The target is a universal stress protein from Nocardiaceae: MRTHRAPRRWGHSSSWRSHDASARTDGPVVAGIDGSATSYAAAVWAAREAGLHGCPLRIVSALGAPTPYGDGIRLPPSYFIDRDRAVHAGLDTAAAAACSAGEPAPTAVTTDVLEGPARPALLEASKSARMMVVGSRGLGRVTAALAGSVAVALGAHAHCPVVVIRASTEHPTGGDVVVGVDGTDNSRSALAAAFEEAALRGARVHAVHTWSQFDMSTAFDDQFRLEWDEVEVAEQAVLAESLAGWTETYPGTAVARTVVRGHAADELLSVAADADLLVVGSHGRGGFTGMLLGSTSGVLLHSATCPLMIVRT

The starting design is a 71-residue minibinder: MEEIKFAIKETKVDIKDTKANIEAVEDNIEKYGDLDDAFIDEFKQYLEILKESLEEYEAELEILIKIERAQ

Predicted complex (target, then binder):
């Protein structure tokens, strides 16, 4: 496998890790590419992210199945030679784009061709990655509104945070890091990631807590209706409790707070329209059996236009 | 060729998983459907997304099978 460049000492892993040994703070940022425009945008985003973290970037592509285009045409023998060449050319293109992404730069850029189908190969790579970065769609005839099967599988199953890049345009405007908070332990990993990312960027954290009648009626006063003002105050306390400690751990990071009744996904999309990053947990509040992603993260995966980070634990 | 067979297998897994997710979302809508319009609307939005995804995977599978037969 081909390596790009001058290795430097990692300055990030300076001391003993004590509280969450499952975090891969010394692993690379891994970008998965397939030659699509969003996958190259993912590689560029991942390069900047690796630079912020002071870690290597590993760009990977799998030799997967042919992309179906609906012609039913028999594939010539040269197709497989051309595909192998295209995969290597795609990696070279992504690496060149990553090296040209500007400061801060990753400590190293490497490329790998992964064996086998893309989904299981990328899921395996996620076990040693600090984070995985992919485009929302691969090559193919997927509509503009839907995420592809790789992004869905990684969002549901990856062993590290997953960032999904939908837009191929860049907006490095110094926007917020927006985080969805549901008031449960499910949000703790998302909050940790959001504050770390905001600190690395010098960005504000915008914490968004949404609530609904379901959350109140099943837990509590079954008759009725609390005044919405009273519920809002209680839900502001939920958000304040969820943020407790993070502002002390990150005293230089500004925090904005939004508490609102409504659709979590719709509110997050609205707040995050100009955000640098939207961070959510894979699951929300409640006992939803059988779902690999909660409805909020599921809708966001298909709909978010800014970079979306899904954190599983 | 064997890569097309792997793709067929993987697309069948995507179909199976999407159908299971649709069933899980439908079960939650039925169980909680009378409680909160905003909450249920988000589940219905996700359900429509899942149904669209299923249609795309099924169409992809048909194309992959045609490619396999042409070999």
């Amino acid at each position: 496998m081909r390596t790009h460049r001058a290795p430097r000492r990692w300055g990030h892993s300076s001391s003993w890790r004590s509280h969450d040994a499952s975090a891969r703070t010394d692993g690379p940022v891994v970008a998965g590419i397939d030659g699509s425009a969003t996958s190259y945008a993912a590689a560029v985003w991942a390069a900047r992210e690796a630079g912020l973290h002071g870690c290597p970037l590993r760009i990977v592509s799998a030799l997967g199945a042919p992309t179906p285009y609906g012609d039913g045409i028999r594939l010539p023998p040269s197709y497989f030679i051309d595909r192998d060449r295209a995969v290597h050319a795609g990696l070279d293109t992504a690496a060149a784009a990553a090296c040209s992404a500007g400061e801060p730069a990753p400590t190293a850029v490497t490329t790998d061709v992964l064996e086998g189908p893309a989904r299981p190969a990328l899921l395996e790579a996620s076990k040693s990655a600090r984070m995985m970065v992919v485009g929302s769609r691969g090559l193919g005839r997927v509509t503009a509104a839907l995420a592809g099967s790789v992004a869905v599988a990684l969002g549901a199953h990856a062993h590290c945070p997953v960032v999904v890049i939908r837009a191929s345009t860049e907006h490095p405007t110094g926007g917020d890091v927006v985080v969805g908070v549901d008031g449960t332990d499910n949000s703790r990993s998302a909050l940790a990631a959001a504050f770390e990312e905001a600190a690395l960027r010098g960005a504000r954290v915008h914490a968004v807590h949404t609530w609904s009648q379901f959350d109140m009626s099943t837990a509590f006063d079954d008759q009725f209706r609390l005044e919405w003002d009273e519920v809002e105050v209680a839900e502001q306390a939920v958000l304040a409790e969820s943020l407790a400690g993070w502002t002390e751990t990150y005293p230089g990071t500004a925090v904005a707070r939004t508490v609102v009744r409504g659709h979590a996904a719709d509110e997050l999309l609205s707040v995050a329209a100009d955000a640098d990053l939207l961070v959510v947990g894979s699951h929300g509040r409640g006992g939803f059996t059988g779902m690999l992603l909660g409805s909020t993260s599921g809708v966001l995966l298909h709909s978010a236009t800014c970079p979306l980070m899904i954190v599983r634990t | 060729m064997e890569e097309i067979k792997f793709a067929i297998k993987e697309t069948k897994v995507d179909i199976k998983d999407t159908k299971a997710n649709i069933e899980a979302v439908e079960d939650n809508i039925e169980k909680y459907g009378d409680l909160d319009d905003a909450f249920i609307d988000e589940f219905k939005q996700y359900l429509e997304i899942l149904k669209e995804s299923l249609e795309e995977y099924e169409a992809e599978l048909e194309i992959l099978i045609k490619i396999e037969r042409a070999q």

The binder's two helices lie along an extended site made largely of loops. The turn between them and its flanking residues meet the target's F214, F288 and M291, beside a polar niche formed by H263 to A265, S295 and T296. The middle of the binder passes the target's R119 and L146, and its ends reach the target's A65 to R83 stretch. All structures and binding effects described here are computed, not measured.

The first candidate, E10S+F43L, outperforms the starting design in silico. On helix 1, glutamate and serine alike only graze the target's R119 and P120. On helix 2, F43 lies against the target's F288, M291 and S295, whereas leucine keeps just F288. A smaller hydrophobic side chain may let the helix settle better, but neither change is tested alone. Both are carried forward.

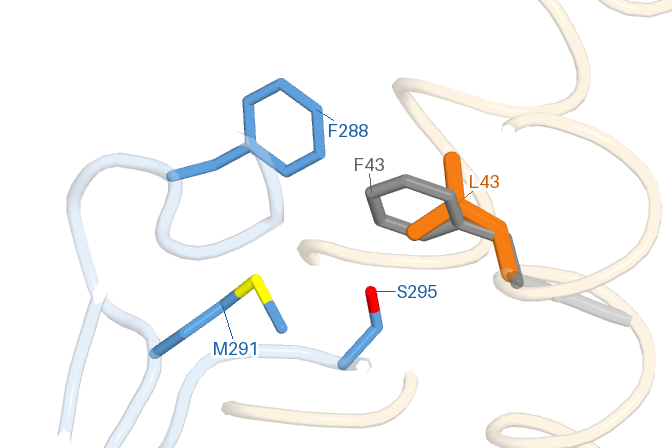
F43L beside the target's F288, M291 and S295, with the old side chain gray, the new one orange and target residues blue. Here and below, any dashes link polar atoms that lie close in one sampled model; the discussion ignores those that don't recur across predictions.

Y46W, on helix 2, is expected to hurt relative to the best design so far. The tyrosine rests on the target's M291, S295, G298 and V299. Tryptophan reaches L293 but gives up M291 and V299, which suggests that the larger ring fits this surface less well.

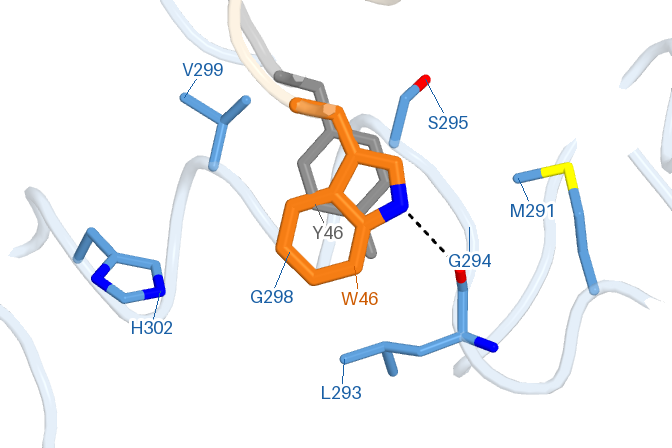
Y46W among the target's M291, L293, S295, G298 and V299.

F39I+E42Y is predicted to be severely damaging. Early in helix 2, F39 contacts the target's F214 and F288, while E42 hydrogen-bonds to S295, T296 and the backbone of A264, A265 and T296. The candidate cannot be placed reliably, so its new contacts are unknown. Tyrosine probably cannot replace a carboxylate in that niche, though the isoleucine may contribute.

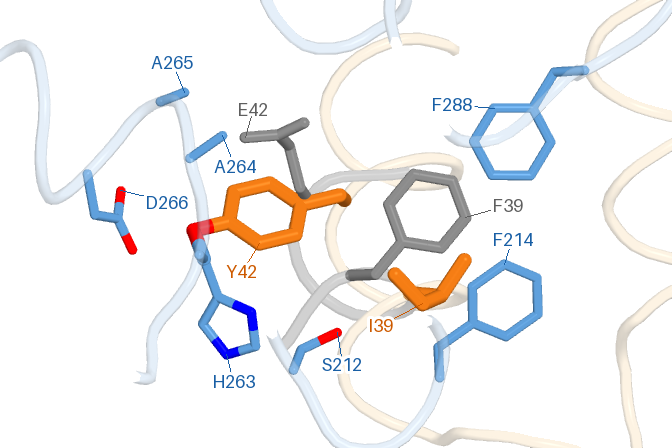
F39I+E42Y with the target's F214, H263, A264, A265 and F288.

With V25A, on helix 1, the binder outperforms the best design so far in silico. Alanine touches the target's M291 just as valine does. Elsewhere, the binder's N28 gains a hydrogen bond to the backbone of the target's T289, and the binder's S10 and F39 pick up P117 and W211, respectively. Trimming the branched side chain may allow a closer approach to the loop, and alanine also suits a helix. The change is kept.

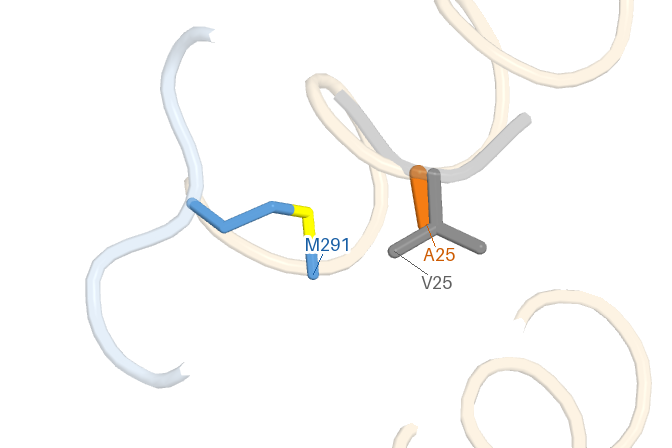
V25A next to the target's M291.

A24S+Q45E underperforms in silico by a wide margin. On helix 1, serine trades alanine's packing against the target's G290 and M291 for a hydrogen bond to the T289 backbone. On helix 2, glutamate loses glutamine's hydrogen bond to the target's H263 and brings a negative charge near D266. The salt bridge from the binder's D17 to R119 also goes. Repulsion and poorer loop packing are both plausible causes.

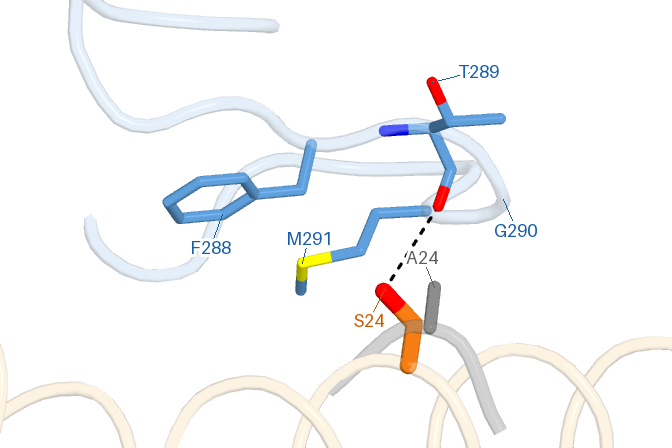
A24S alongside the target's T289, G290 and M291.

Q45R+E56D is predicted to be tolerated, with no clear gain, and is not kept. Arginine forms a salt bridge with the target's D266 in place of the contacts with H263 and V299, perhaps an even trade. Farther along helix 2, either acid at position 56 only brushes the target's V142, T143 and L146.

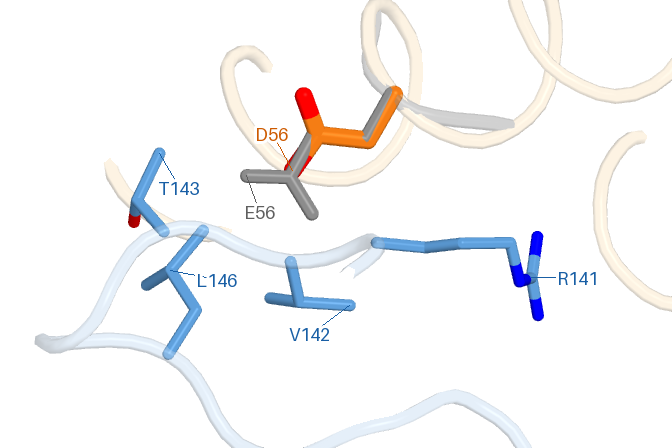
E56D near the target's R141, V142, T143 and L146.

Near the end of helix 2, K66E is expected to make little difference. Lysine leans on the target's I73 and glutamate scarcely reaches it, so this contact seems to count for little. The lysine stays.

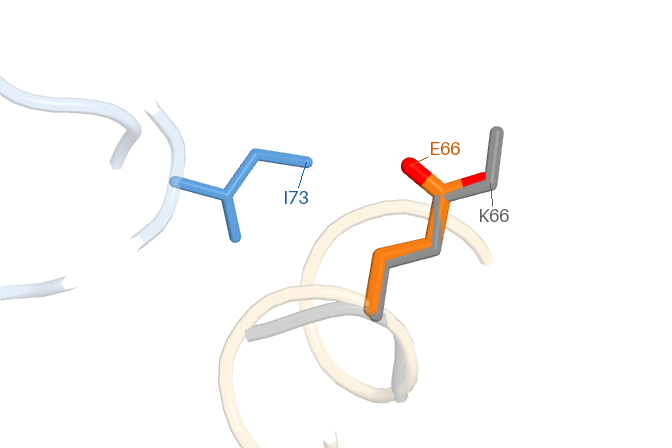
K66E beside the target's I73.

D14N+Y46W is predicted to be damaging. On helix 1, asparagine reduces a salt bridge with the target's R119 to a hydrogen bond. Tryptophan again loses the target's M291 and V299, although it touches H302 and hydrogen-bonds to the L293 backbone. Given its earlier showing, Y46W could be responsible by itself.

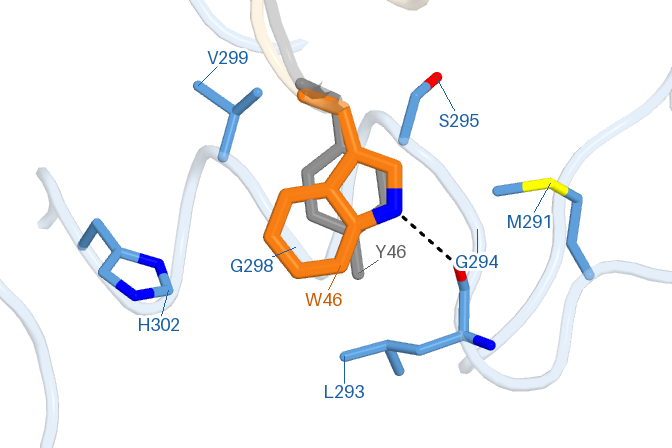
Y46W with the target's M291, L293, V299 and H302.

F39D performs about level with the best design so far in silico and is not adopted. The phenylalanine now lies against the target's T210, W211, S212, D215 and F288. Aspartate contacts F214 and F288, hydrogen-bonds to S212 and forms a salt bridge with R285. These polar interactions apparently make up for the missing ring.

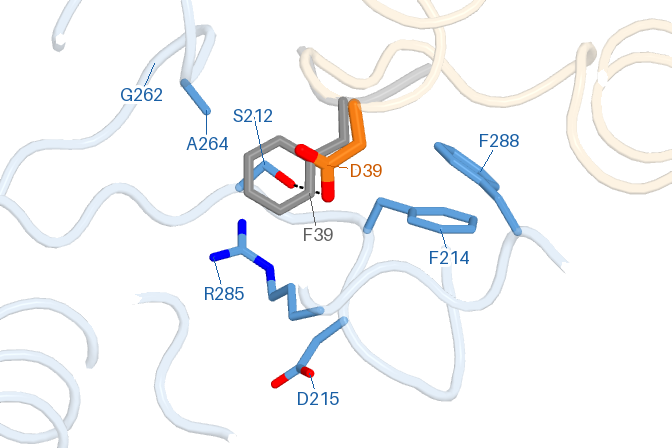
F39D among the target's S212, F214, R285 and F288.

Y46W alone, now on the design carrying V25A, is expected to hurt badly. The ring again exchanges the target's M291 and V299 for L293 and H302. On helix 1, the binder's N21, A25 and N28 also lose contacts with the target's L292, M291 and T289, respectively. The bulky indole may disturb the loop that both helices hold. The milder loss with D14N present gives no reason to blame that asparagine.

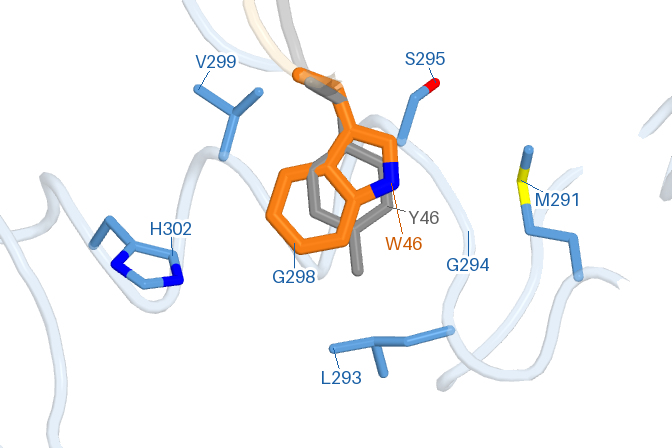
Y46W against the target's M291, L293, S295, V299 and H302.

For E42D+K66L, the predicted damage is large. Aspartate keeps hydrogen bonds to the target's H263 and the A264 backbone but loses those to A265, S295 and T296. Leucine at 66 only skims the target's I73. Since a similar loss is tolerated in K66E, the likelier cause is E42D, which has the same charge but one methylene less reach.

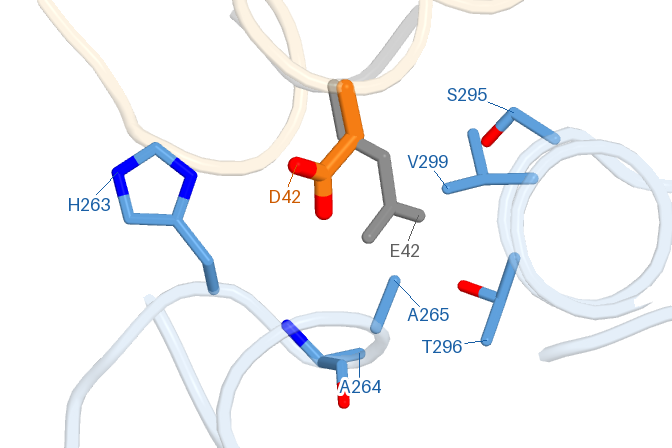
E42D with the target's H263, A264, A265, S295 and T296.

D17P+D37V underperforms drastically in silico. The binder's D17 pairs with the target's R119 and hydrogen-bonds to H157, while D37, in the turn, hydrogen-bonds to the target's S212 and the backbone of Q213 and F214. No dependable bound structure emerges for this candidate. Neither new side chain can make those bonds, and proline probably distorts helix 1, but the effects cannot be separated.

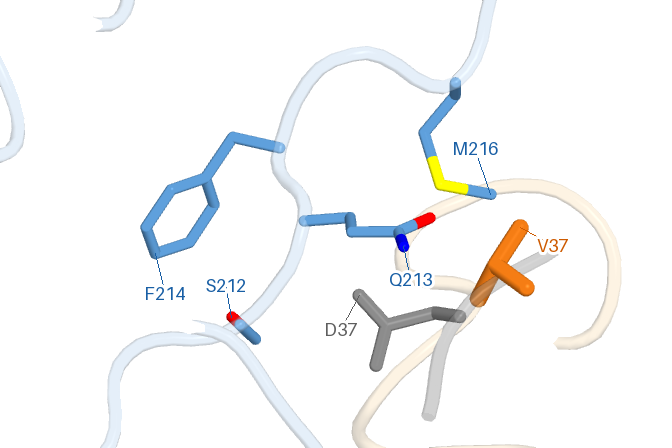
D37V beside the target's S212, Q213 and F214.

I40L+S53T, both on helix 2, is expected to hurt. Isoleucine sits against the target's F214 and F288, whereas leucine finds no lasting contact. Position 53 stays at the fringe of the target's L146 and H302 with either residue. The lost packing at 40 is the more evident explanation, though it is not isolated.

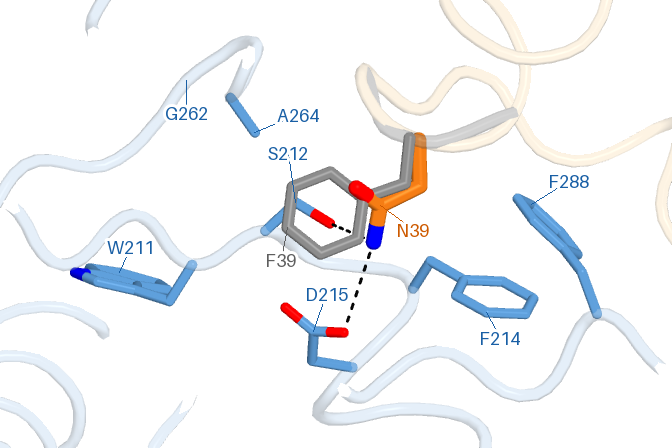
F39N among the target's W211, S212, F214, D215 and F288.



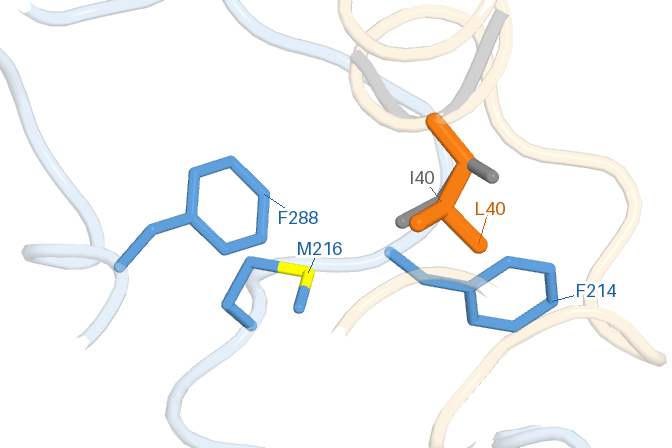
I40L near the target's F214, M216 and F288.

At the start of helix 2, A38G is predicted to be damaging. Alanine fits against the target's G262 and H263, and glycine makes only glancing contact. Removing the methyl probably costs both packing and helix stability.

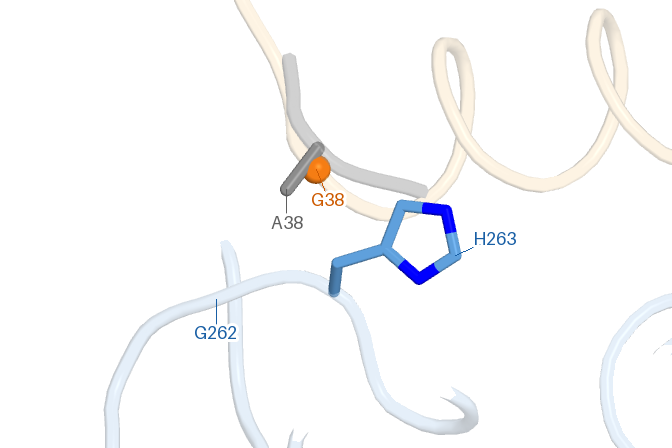
A38G next to the target's G262 and H263.

L43S underperforms sharply in silico. Leucine by now contacts the target's F288, M291 and S295, while serine merely grazes S295. The binder's A24 and A25 also lose the target's G290 and M291, respectively. Position 43 appears to need hydrophobic bulk to hold this cluster together.

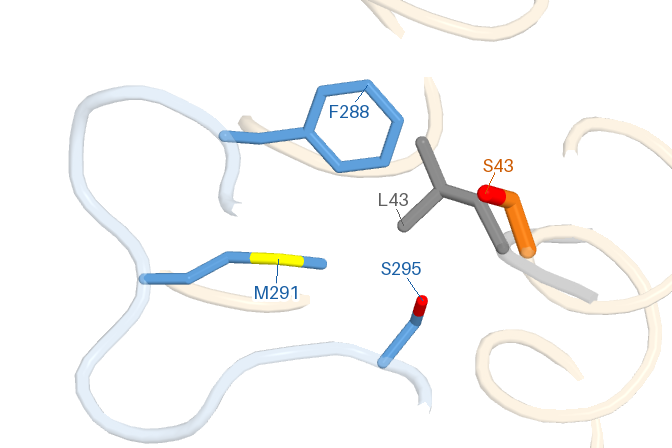
L43S with the target's F288, M291 and S295.

F6D, early in helix 1, is predicted to be advantageous and is kept. Both side chains contact the target's P117, and a salt bridge appears elsewhere, between the binder's E60 and the target's R141. An acid may suit this arginine-rich surface, but the local contacts do not explain the gain.

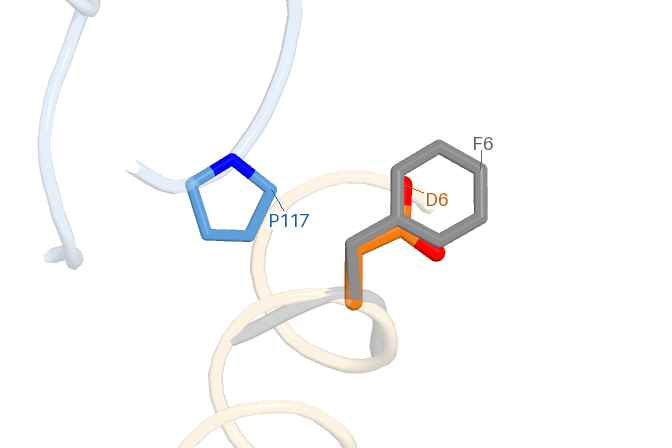
F6D beside the target's P117.

The best design overall carries F6D+E10S+V25A+F43L and far outperforms the start in silico, with a confidently predicted interface: MEEIKDAIKSTKVDIKDTKANIEAAEDNIEKYGDLDDAFIDELKQYLEILKESLEEYEAELEILIKIERAQ

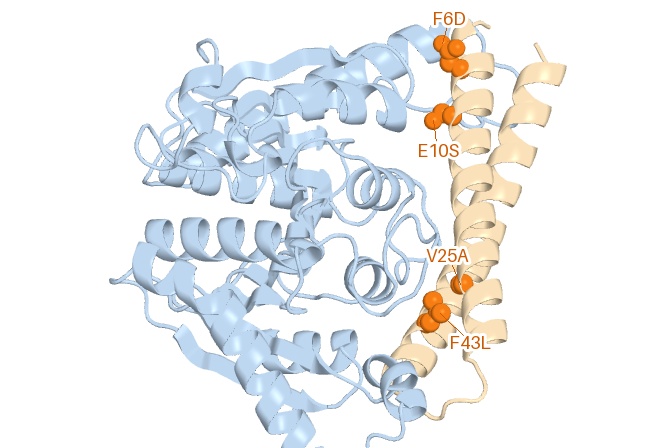
The final complex, with the target pale blue, the binder pale orange and side chains that differ from the start as orange spheres.

This design retains F39. F39N, tried between D17P+D37V and I40L+S53T, is predicted to be tolerated without gain. Asparagine replaces much of the ring's packing with hydrogen bonds to the target's S212 and D215 and contacts F214 and F288, apparently compensating much as aspartate does.

The predictions favor a binder anchored around its turn and the first half of helix 2. Glutamate at 42 reaches across the target's A264, A265, S295 and T296, and aspartates at 17 and 37 engage R119 and the S212 to F214 segment, although the evidence for all three comes from paired changes. Around the target's F214, F288 and M291, the preference is for closely fitted side chains: alanine at 25, leucine at 43, tyrosine at 46, and probably alanine at 24 and isoleucine at 40. Alanine suits binder position 38 and aspartate suits 6, while 39 accepts phenylalanine or a short hydrogen-bonding residue and 66 tolerates charge reversal. The predictions argue against tryptophan at 46, serine at 43 and glycine at 38, and less directly against a shorter or aromatic residue at 42, proline within helix 1, and an acid at 45 facing the target's D266.